The starting design was a 70-residue minibinder that laid two helices, joined by a short loop, against holo-[acyl-carrier-protein] synthase from Phoenicibacter congonensis. All structures and binding effects described here were computed, and none were measured.

Target sequence: MQEVVDQALSIHTNSEKLGLGVDVVGIEHFKTICKRTPSFTKKMFSAAEITYANKKAEPEIHLAARFAAKEAVLKALGVGFAKGVGYRDVEVKVDKSGMPRALLYNEAQKIAEKLGVTDIPISISHTKTEAVCVAIAITKASIEAKEKTKVAANEVTEQFKALRKGL

Starting binder sequence: MPREFRMSKKVRKRFDEAADKIEEALLIAAKRLEQYNPKNKKEYYAALLIGFLVELPKLKKRLIKEEEKQ

A model of the two together, with the target as the first chain:
């Protein structure tokens, strides 16, 4: 257990250099924050995000998912809450195919441009109680080597399953 | 397994359901990496795996704490 934690902490520090962000948000905890701080929703989300969520049967799930996405994207960019960077610097929009997309503004946009980021694909999933997002900041430099690699997406999943058994 | 880290049956179910969704998100992200085919793909896969493994202990602690408040 301790060896796995130590190894994960070491790699986690390096994951910010690789442009990866992951976040998990408790939906009931998120609802509590929204109730306690009436201005929270307007402060953290664009009008478009709020309108989208309010069209859904359970708007708070969709807002919690957007909150997780904003966290994941900022982590992928290697950004703490430095001067002028906030949650509204990241907007989640759903395209015509139904795929969520991250849009950047202001200081987050400038940081992404400096890093050479050309795309930030995100993946959003949730249960009734937890919202999850993964974000990947893709740079021009990282995609120039058009190397075919045996991709074993299921190998990654199998490694995840094996490692989670210790939890 | 140490007793001080055991999850109740209710917490275990909630944890496992969230972990299933994390695996789903991981698989989708891995498939997106195939489409980009970056030169450091193996490092990206390793980072994805470790990033989620860092999040699982955090989730476990939070769910246990939330149950204790109820």
């Amino acid at each position: 257990m301790q060896e796995v934690v130590d190894q994960a902490l070491s790699i986690h520090t390096n994951s910010e250099k690789l442009g990866l962000g992951v976040d998990v948000v408790g939906i009931e905890h998120f609802k509590t924050i929204c109730k306690r701080t009436p201005s929270f929703t307007k402060k953290m989300f664009s009008a478009a995000e709020i309108t989208y969520a309010n069209k859904k049967a359970e708007p708070e799930i969709h807002l919690a998912a957007r909150f997780a996405a904003k966290e994941a994207v900022l982590k992928a960019l290697g950004v703490g809450f430095a001067k002028g960077v906030g949650y509204r610097d990241v907007e989640v929009k759903v395209d015509k195919s139904g795929m969520p997309r991250a849009l950047l503004y202001n200081e987050a946009q400038k940081i992404a441009e400096k890093l050479g980021v050309t795309d930030i694909p995100i993946s959003i999933s949730h249960t009734k109680t937890e919202a999850v997002c993964v974000a990947i900041a893709i740079t021009k430099a990282s995609i120039e080597a058009k190397e075919k690699t045996k991709v074993a997406a299921n190998e990654v999943t199998e490694q995840f399953k094996a490692l989670r058994k210790g939890l | 397994m140490p007793r001080e880290f055991r999850m109740s049956k209710k917490v275990r179910k909630r944890f496992d359901e969230a972990a299933d969704k994390i695996e789903e998100a991981l698989l989708i992200a891995a498939k997106r990496l195939e489409q980009y085919n970056p030169k450091n793909k193996k490092e990206y896969y390793a980072a994805l795996l470790i990033g989620f493994l860092v999040e699982l202990p955090k989730l476990k602690k939070r769910l246990i704490k939330e149950e204790e408040k109820q």

The binder's helices lay between the target's strands and its C-terminal helix. Binder residues I22, L26, L49, F52 and L56 surrounded target F160, while D16, D20 and E23 formed salt bridges with target R164. Each round mutated the best design so far, termed the parent.

The first round combined A25->H in the first helix with N37->G in the loop, and the predicted verdict was improved binding. Alanine had scarcely reached the target's strands, whereas histidine hydrogen-bonded to S123 and S125 and rested against I124, V132 and V134. The glycine gave up a contact with target E147. Filling a partly polar gap plausibly helped, although the mutations were not separated. Both were carried forward.

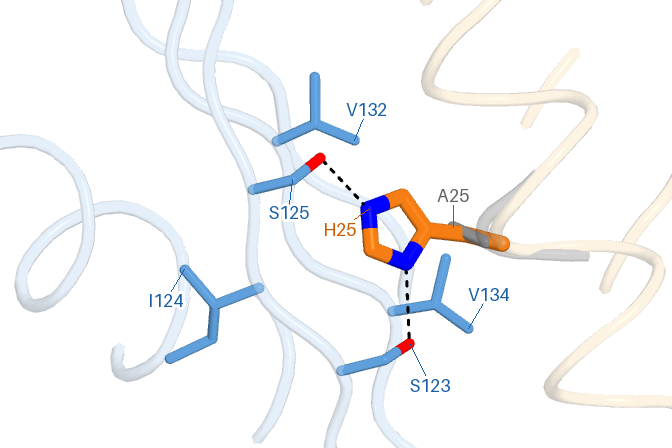
A25->H beside target S123, I124, S125, V132 and V134, with the old side chain gray, the new one orange and target residues blue. Throughout, dashed lines are the polar contacts of just the one model drawn; the text counts only contacts that most of the models share.

In the second round, I28->V and R32->I, both in the first helix, were expected to weaken the complex greatly. Valine largely withdrew from target S123. Isoleucine at position 32 touched target P121 and I136 but could not replace arginine's hydrogen bond to the backbone of I122, and binder Y36 lost its bond to target D119. These polar losses may explain the decline, and the parent was retained.

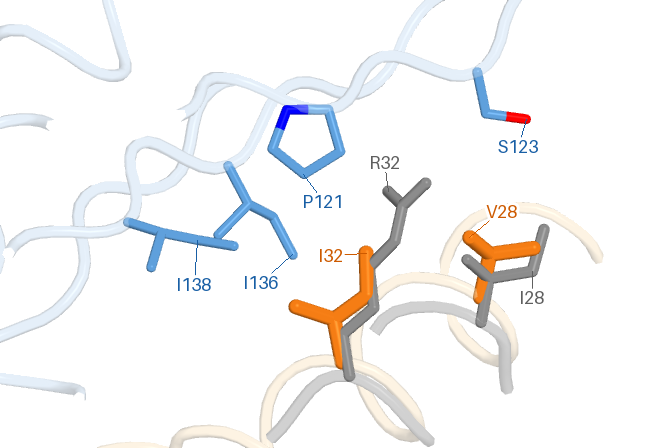
R32->I and I28->V near target P121, S123 and I136, with the old binder laid onto the new pose.

Under A30->M and L33->Q in the third round, predicted binding was severely impaired. Methionine extended from target A153 to V156, while glutamine placed a polar amide against the hydrophobic target I136. Nearby, binder H25 lost its hydrogen bond to target S123. Either crowding or the polarity mismatch could have unsettled the first helix.

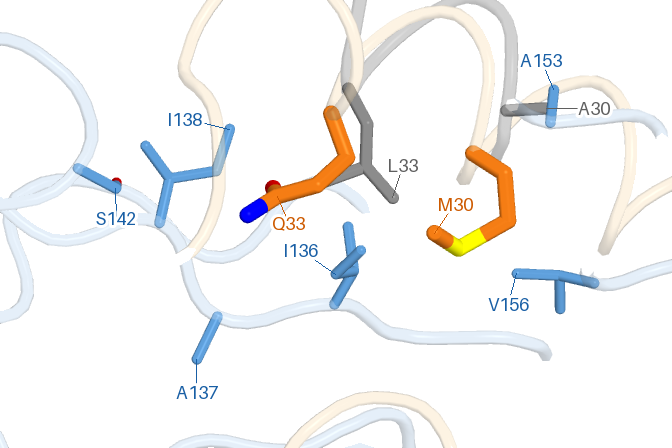
L33->Q and A30->M with target I136, A153 and V156.

For the fourth round, our calculations indicated that Y36->F, Y44->F and L49->I disfavored complex formation. Removing the tyrosine hydroxyls eliminated hydrogen bonds from position 36 to target D119, and from position 44 to target S142 and the backbone of A137. Isoleucine at position 49 kept contact with target Q159 but lost F160. The tyrosines, which flanked the loop, appeared to serve as polar anchors as well as aromatic surfaces.

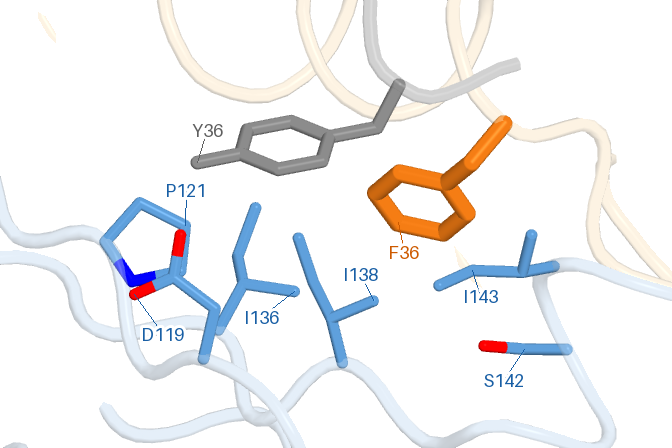
Y36->F beside target D119, P121 and I138.

The fifth round introduced E55->I and L56->Y in the second helix, and modelled binding was much worse. Isoleucine touched target V22 and removed an acid from beside D23, but sacrificed the salt bridge to K75. The larger tyrosine met target R164 and L167 instead of F160 and L167, and binder I22 also lost F160. Relieving charge repulsion apparently did not offset these losses.

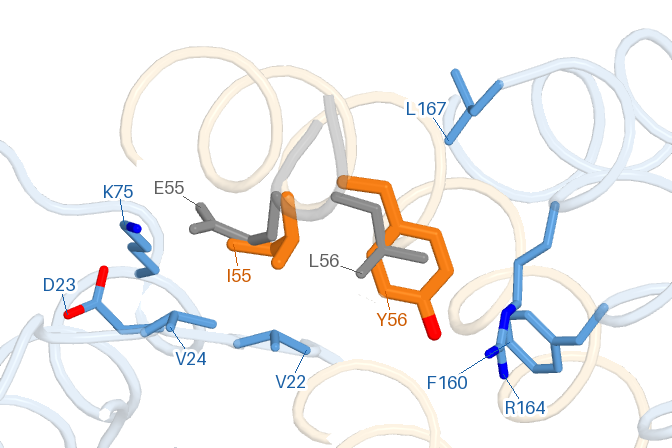
E55->I and L56->Y among target V22, D23, K75, F160, R164 and L167.

In the sixth round, H25->A, E43->K and I50->A were expected to weaken the complex substantially. Alanine at position 25 retained only a backbone hydrogen bond to target S123. In the second helix, lysine lost the glutamate's bond to target S15, though it ended a like-charge approach to E147, and the shortened residue 50 no longer reached target L9. The cost could not be assigned to any one site.

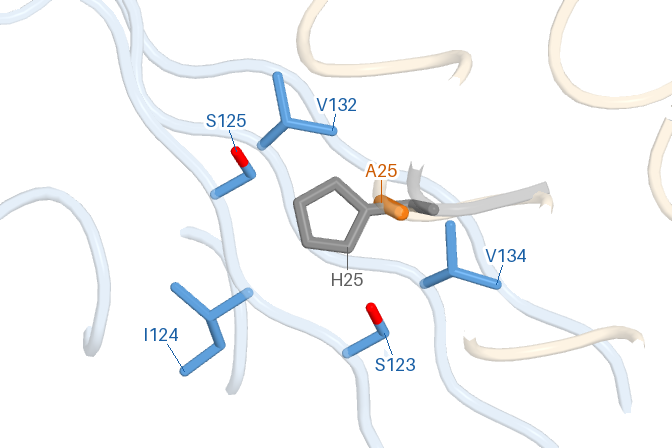
H25->A facing target S123, S125, V132 and V134.

The seventh round combined H25->A, I28->V and E43->K, under which predicted binding was again badly impaired. Valine still touched target S123, and lysine found a salt bridge with target E16, but alanine contacted only V134. This result was consistent with a need for histidine's reach and hydrogen bonding, although both reversions to alanine were accompanied by E43->K.

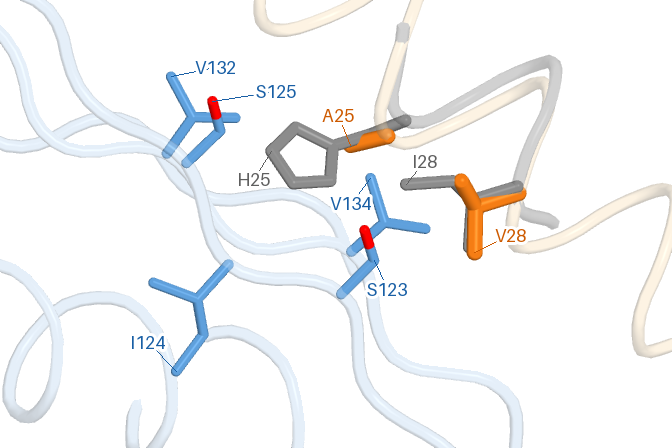
H25->A and I28->V over target S123, I124, S125 and V134.

Calculations for the eighth round indicated that D20->R and K39->Y strongly disfavored the complex. In the first helix, arginine replaced a salt bridge to target R164 with opposing positive charges, a likely penalty. In the loop, tyrosine touched target L18 and S142, but the backbone hydrogen bond to S142 disappeared, as did the bond from binder Y44 to target A137.

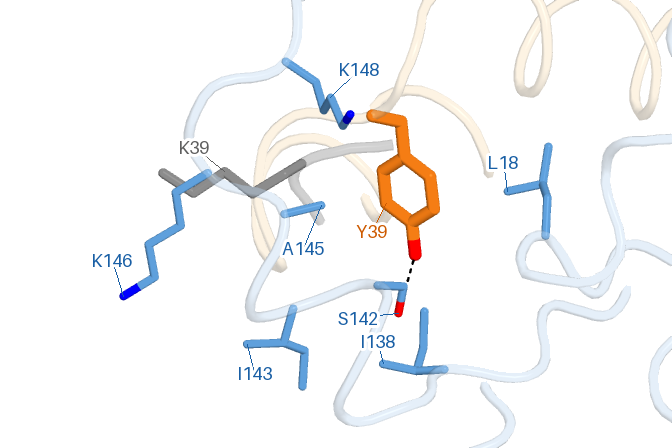
K39->Y near target L18, S142 and A145.

The ninth round made R14->Y and K42->L, and the computed verdict was far poorer binding. In the parent, R14 of the first helix had touched target T129 and paired with E130, while K42 of the second lay against target I11, T149 and V151. The variant could not be placed reliably, so the loss of charge remained only a possible explanation.

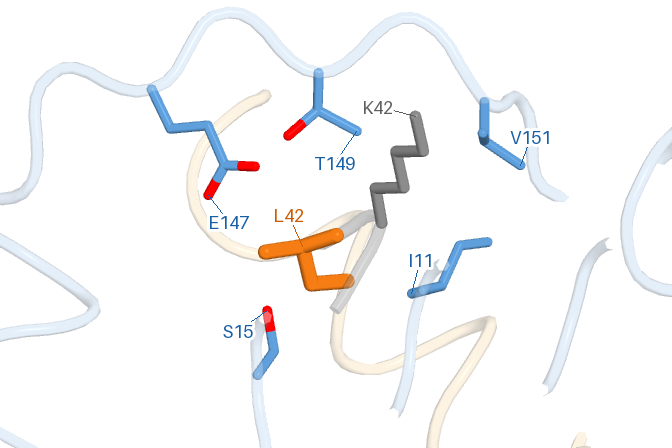
K42->L near target I11, T149 and V151, with the variant laid onto the parent's pose.

In the tenth round, Y45->H and L56->E in the second helix were expected to destabilize the complex severely. The original tyrosine had covered target V151 and V156, and the leucine F160 and L167. No dependable binding arrangement emerged, but a smaller polar ring and an acid would both be poor partners for these hydrophobic surfaces.

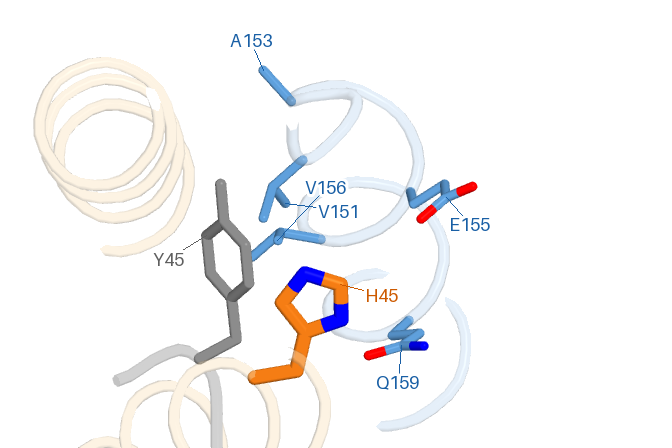
Y45->H beside target V151, V156 and Q159.

Under M7->V, E55->L and L59->G in the eleventh round, predicted binding fell sharply. M7, ahead of the first helix, had only grazed target L167. Leucine could not reproduce the salt bridge from E55 to target K75, and glycine removed a side chain that had met target E130, perhaps also loosening the second helix. These readings were tentative because the variant's position was uncertain.

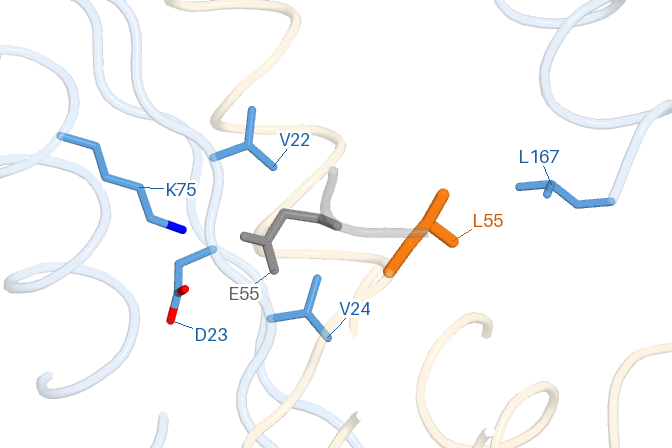
E55->L near target D23, V24 and K75, with the variant laid onto the parent's pose.

In the twelfth round, our calculations indicated that I22->M, I28->V and A30->V, all in the first helix, strongly favored complex formation. Methionine kept isoleucine's target partners V24, V132 and F160, V30 remained against target A153, and V28 drew back from S123. Binder L48 and L56 gained contacts with target V156 and L163, respectively. A snugger hydrophobic fit was possible, but the contacts did not explain the size of the gain. I28->V was evidently tolerable here, and the variant became the parent.

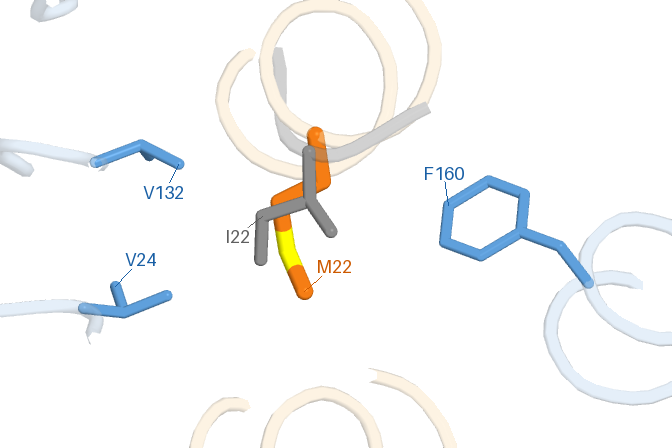
I22->M among target V24, V132 and F160.

The thirteenth round introduced R14->H, D16->E and D20->E along the first helix, and modelled binding worsened markedly. R14 had bonded to target T129 and E130, and both aspartates to target R164. Histidine is shorter than arginine and mostly neutral, while glutamate preserves aspartate's charge but alters its reach. Without a trustworthy model of the complex, neither effect could be singled out.

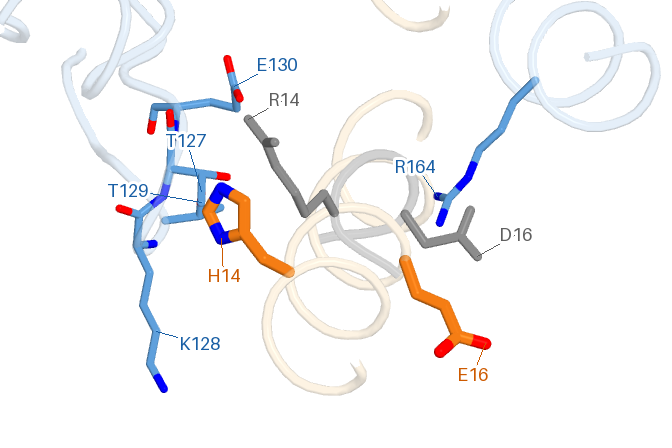
R14->H and D16->E near target T129, E130 and R164, with the variant laid onto the parent's pose.

In the fourteenth round, L26->M, A47->K and P57->V were expected to weaken the complex considerably. Methionine kept target V156 and F160 but lost T157. In the second helix, lysine brought a charge against the hydrophobic target L20, and valine largely abandoned proline's contacts with target L163 and L167. Replacing proline may also have reshaped that helix.

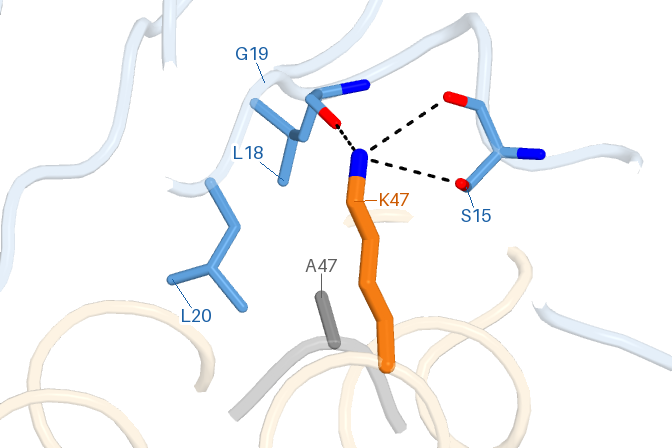
A47->K beside target L18, G19 and L20.

Predicted binding under E23->M and N40->I, in the fifteenth round, was heavily impaired. Methionine lay against target T157, F160 and K161 but forfeited glutamate's salt bridges to K161 and R164. The loop isoleucine gained a backbone hydrogen bond to target T149, while binder Y36 lost contact with target D119 and P121. The added hydrophobic surface seemed a poor exchange for charge pairing.

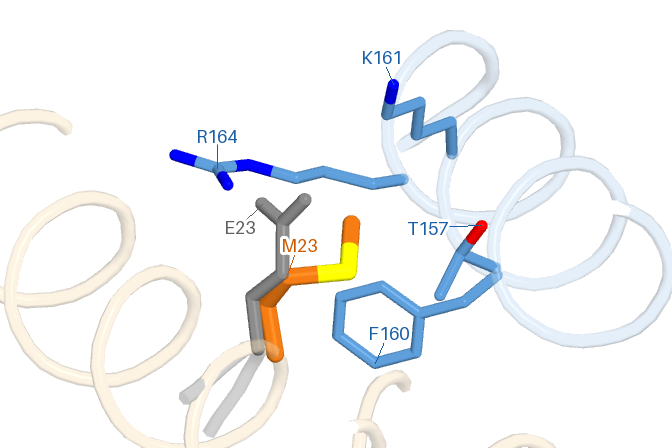
E23->M with target T157, F160, K161 and R164.

For the sixteenth round, our calculations indicated that A18->L in the first helix and L59->V in the second favored complex formation. Both original residues had touched only target E130. Leucine now also reached target V24 and V132, and valine reached V24. Better coverage of this hydrophobic patch probably outweighed the lost salt bridge between binder R14 and target E130. Both mutations were kept.

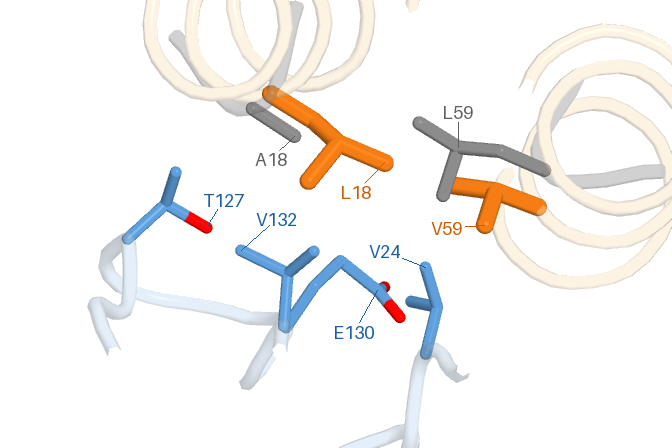
A18->L and L59->V around target V24, E130 and V132.

That variant was the best design overall, with a confidently modelled interface and far better predicted binding than the start. It carried A18->L, I22->M, A25->H, I28->V, A30->V, N37->G and L59->V.

Final binder sequence: MPREFRMSKKVRKRFDELADKMEEHLLVAVKRLEQYGPKNKKEYYAALLIGFLVELPKVKKRLIKEEEKQ

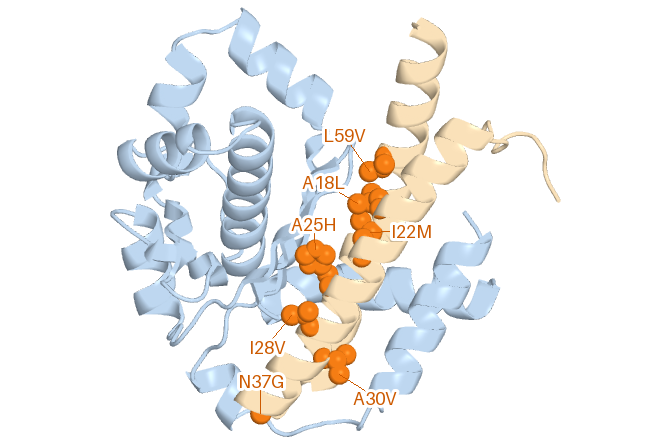
The final complex, with the target pale blue, the binder pale orange and side chains differing from the start shown as orange spheres.

Although mutations were always tested in groups, the predictions favored a well-fitted hydrophobic core. Binder M22, L26, L49, F52 and L56 enclosed target F160, binder L18 and V59 covered target V24, and binder V30, L33 and Y45 met target A153, I136 and V156, respectively. Around this core they favored specific polar partners: histidine at position 25 for target S123 and S125, arginine at 32 for the backbone of I122, and tyrosines at 36 and 44 for D119, A137 and S142. They also favored retaining binder D16, D20 and E23 opposite target R164 and K161, and binder E55 opposite target K75.

The predictions argued against a positive charge facing target R164, polar or charged replacements at binder positions 33, 45, 47 and 56, and exchanging established salt bridges or hydrogen bonds for hydrophobic contact alone. Binder R14 was also best left in place, although its salt bridge proved dispensable. This target appeared to prefer closer filling of its hydrophobic surface with the surrounding polar anchors largely preserved.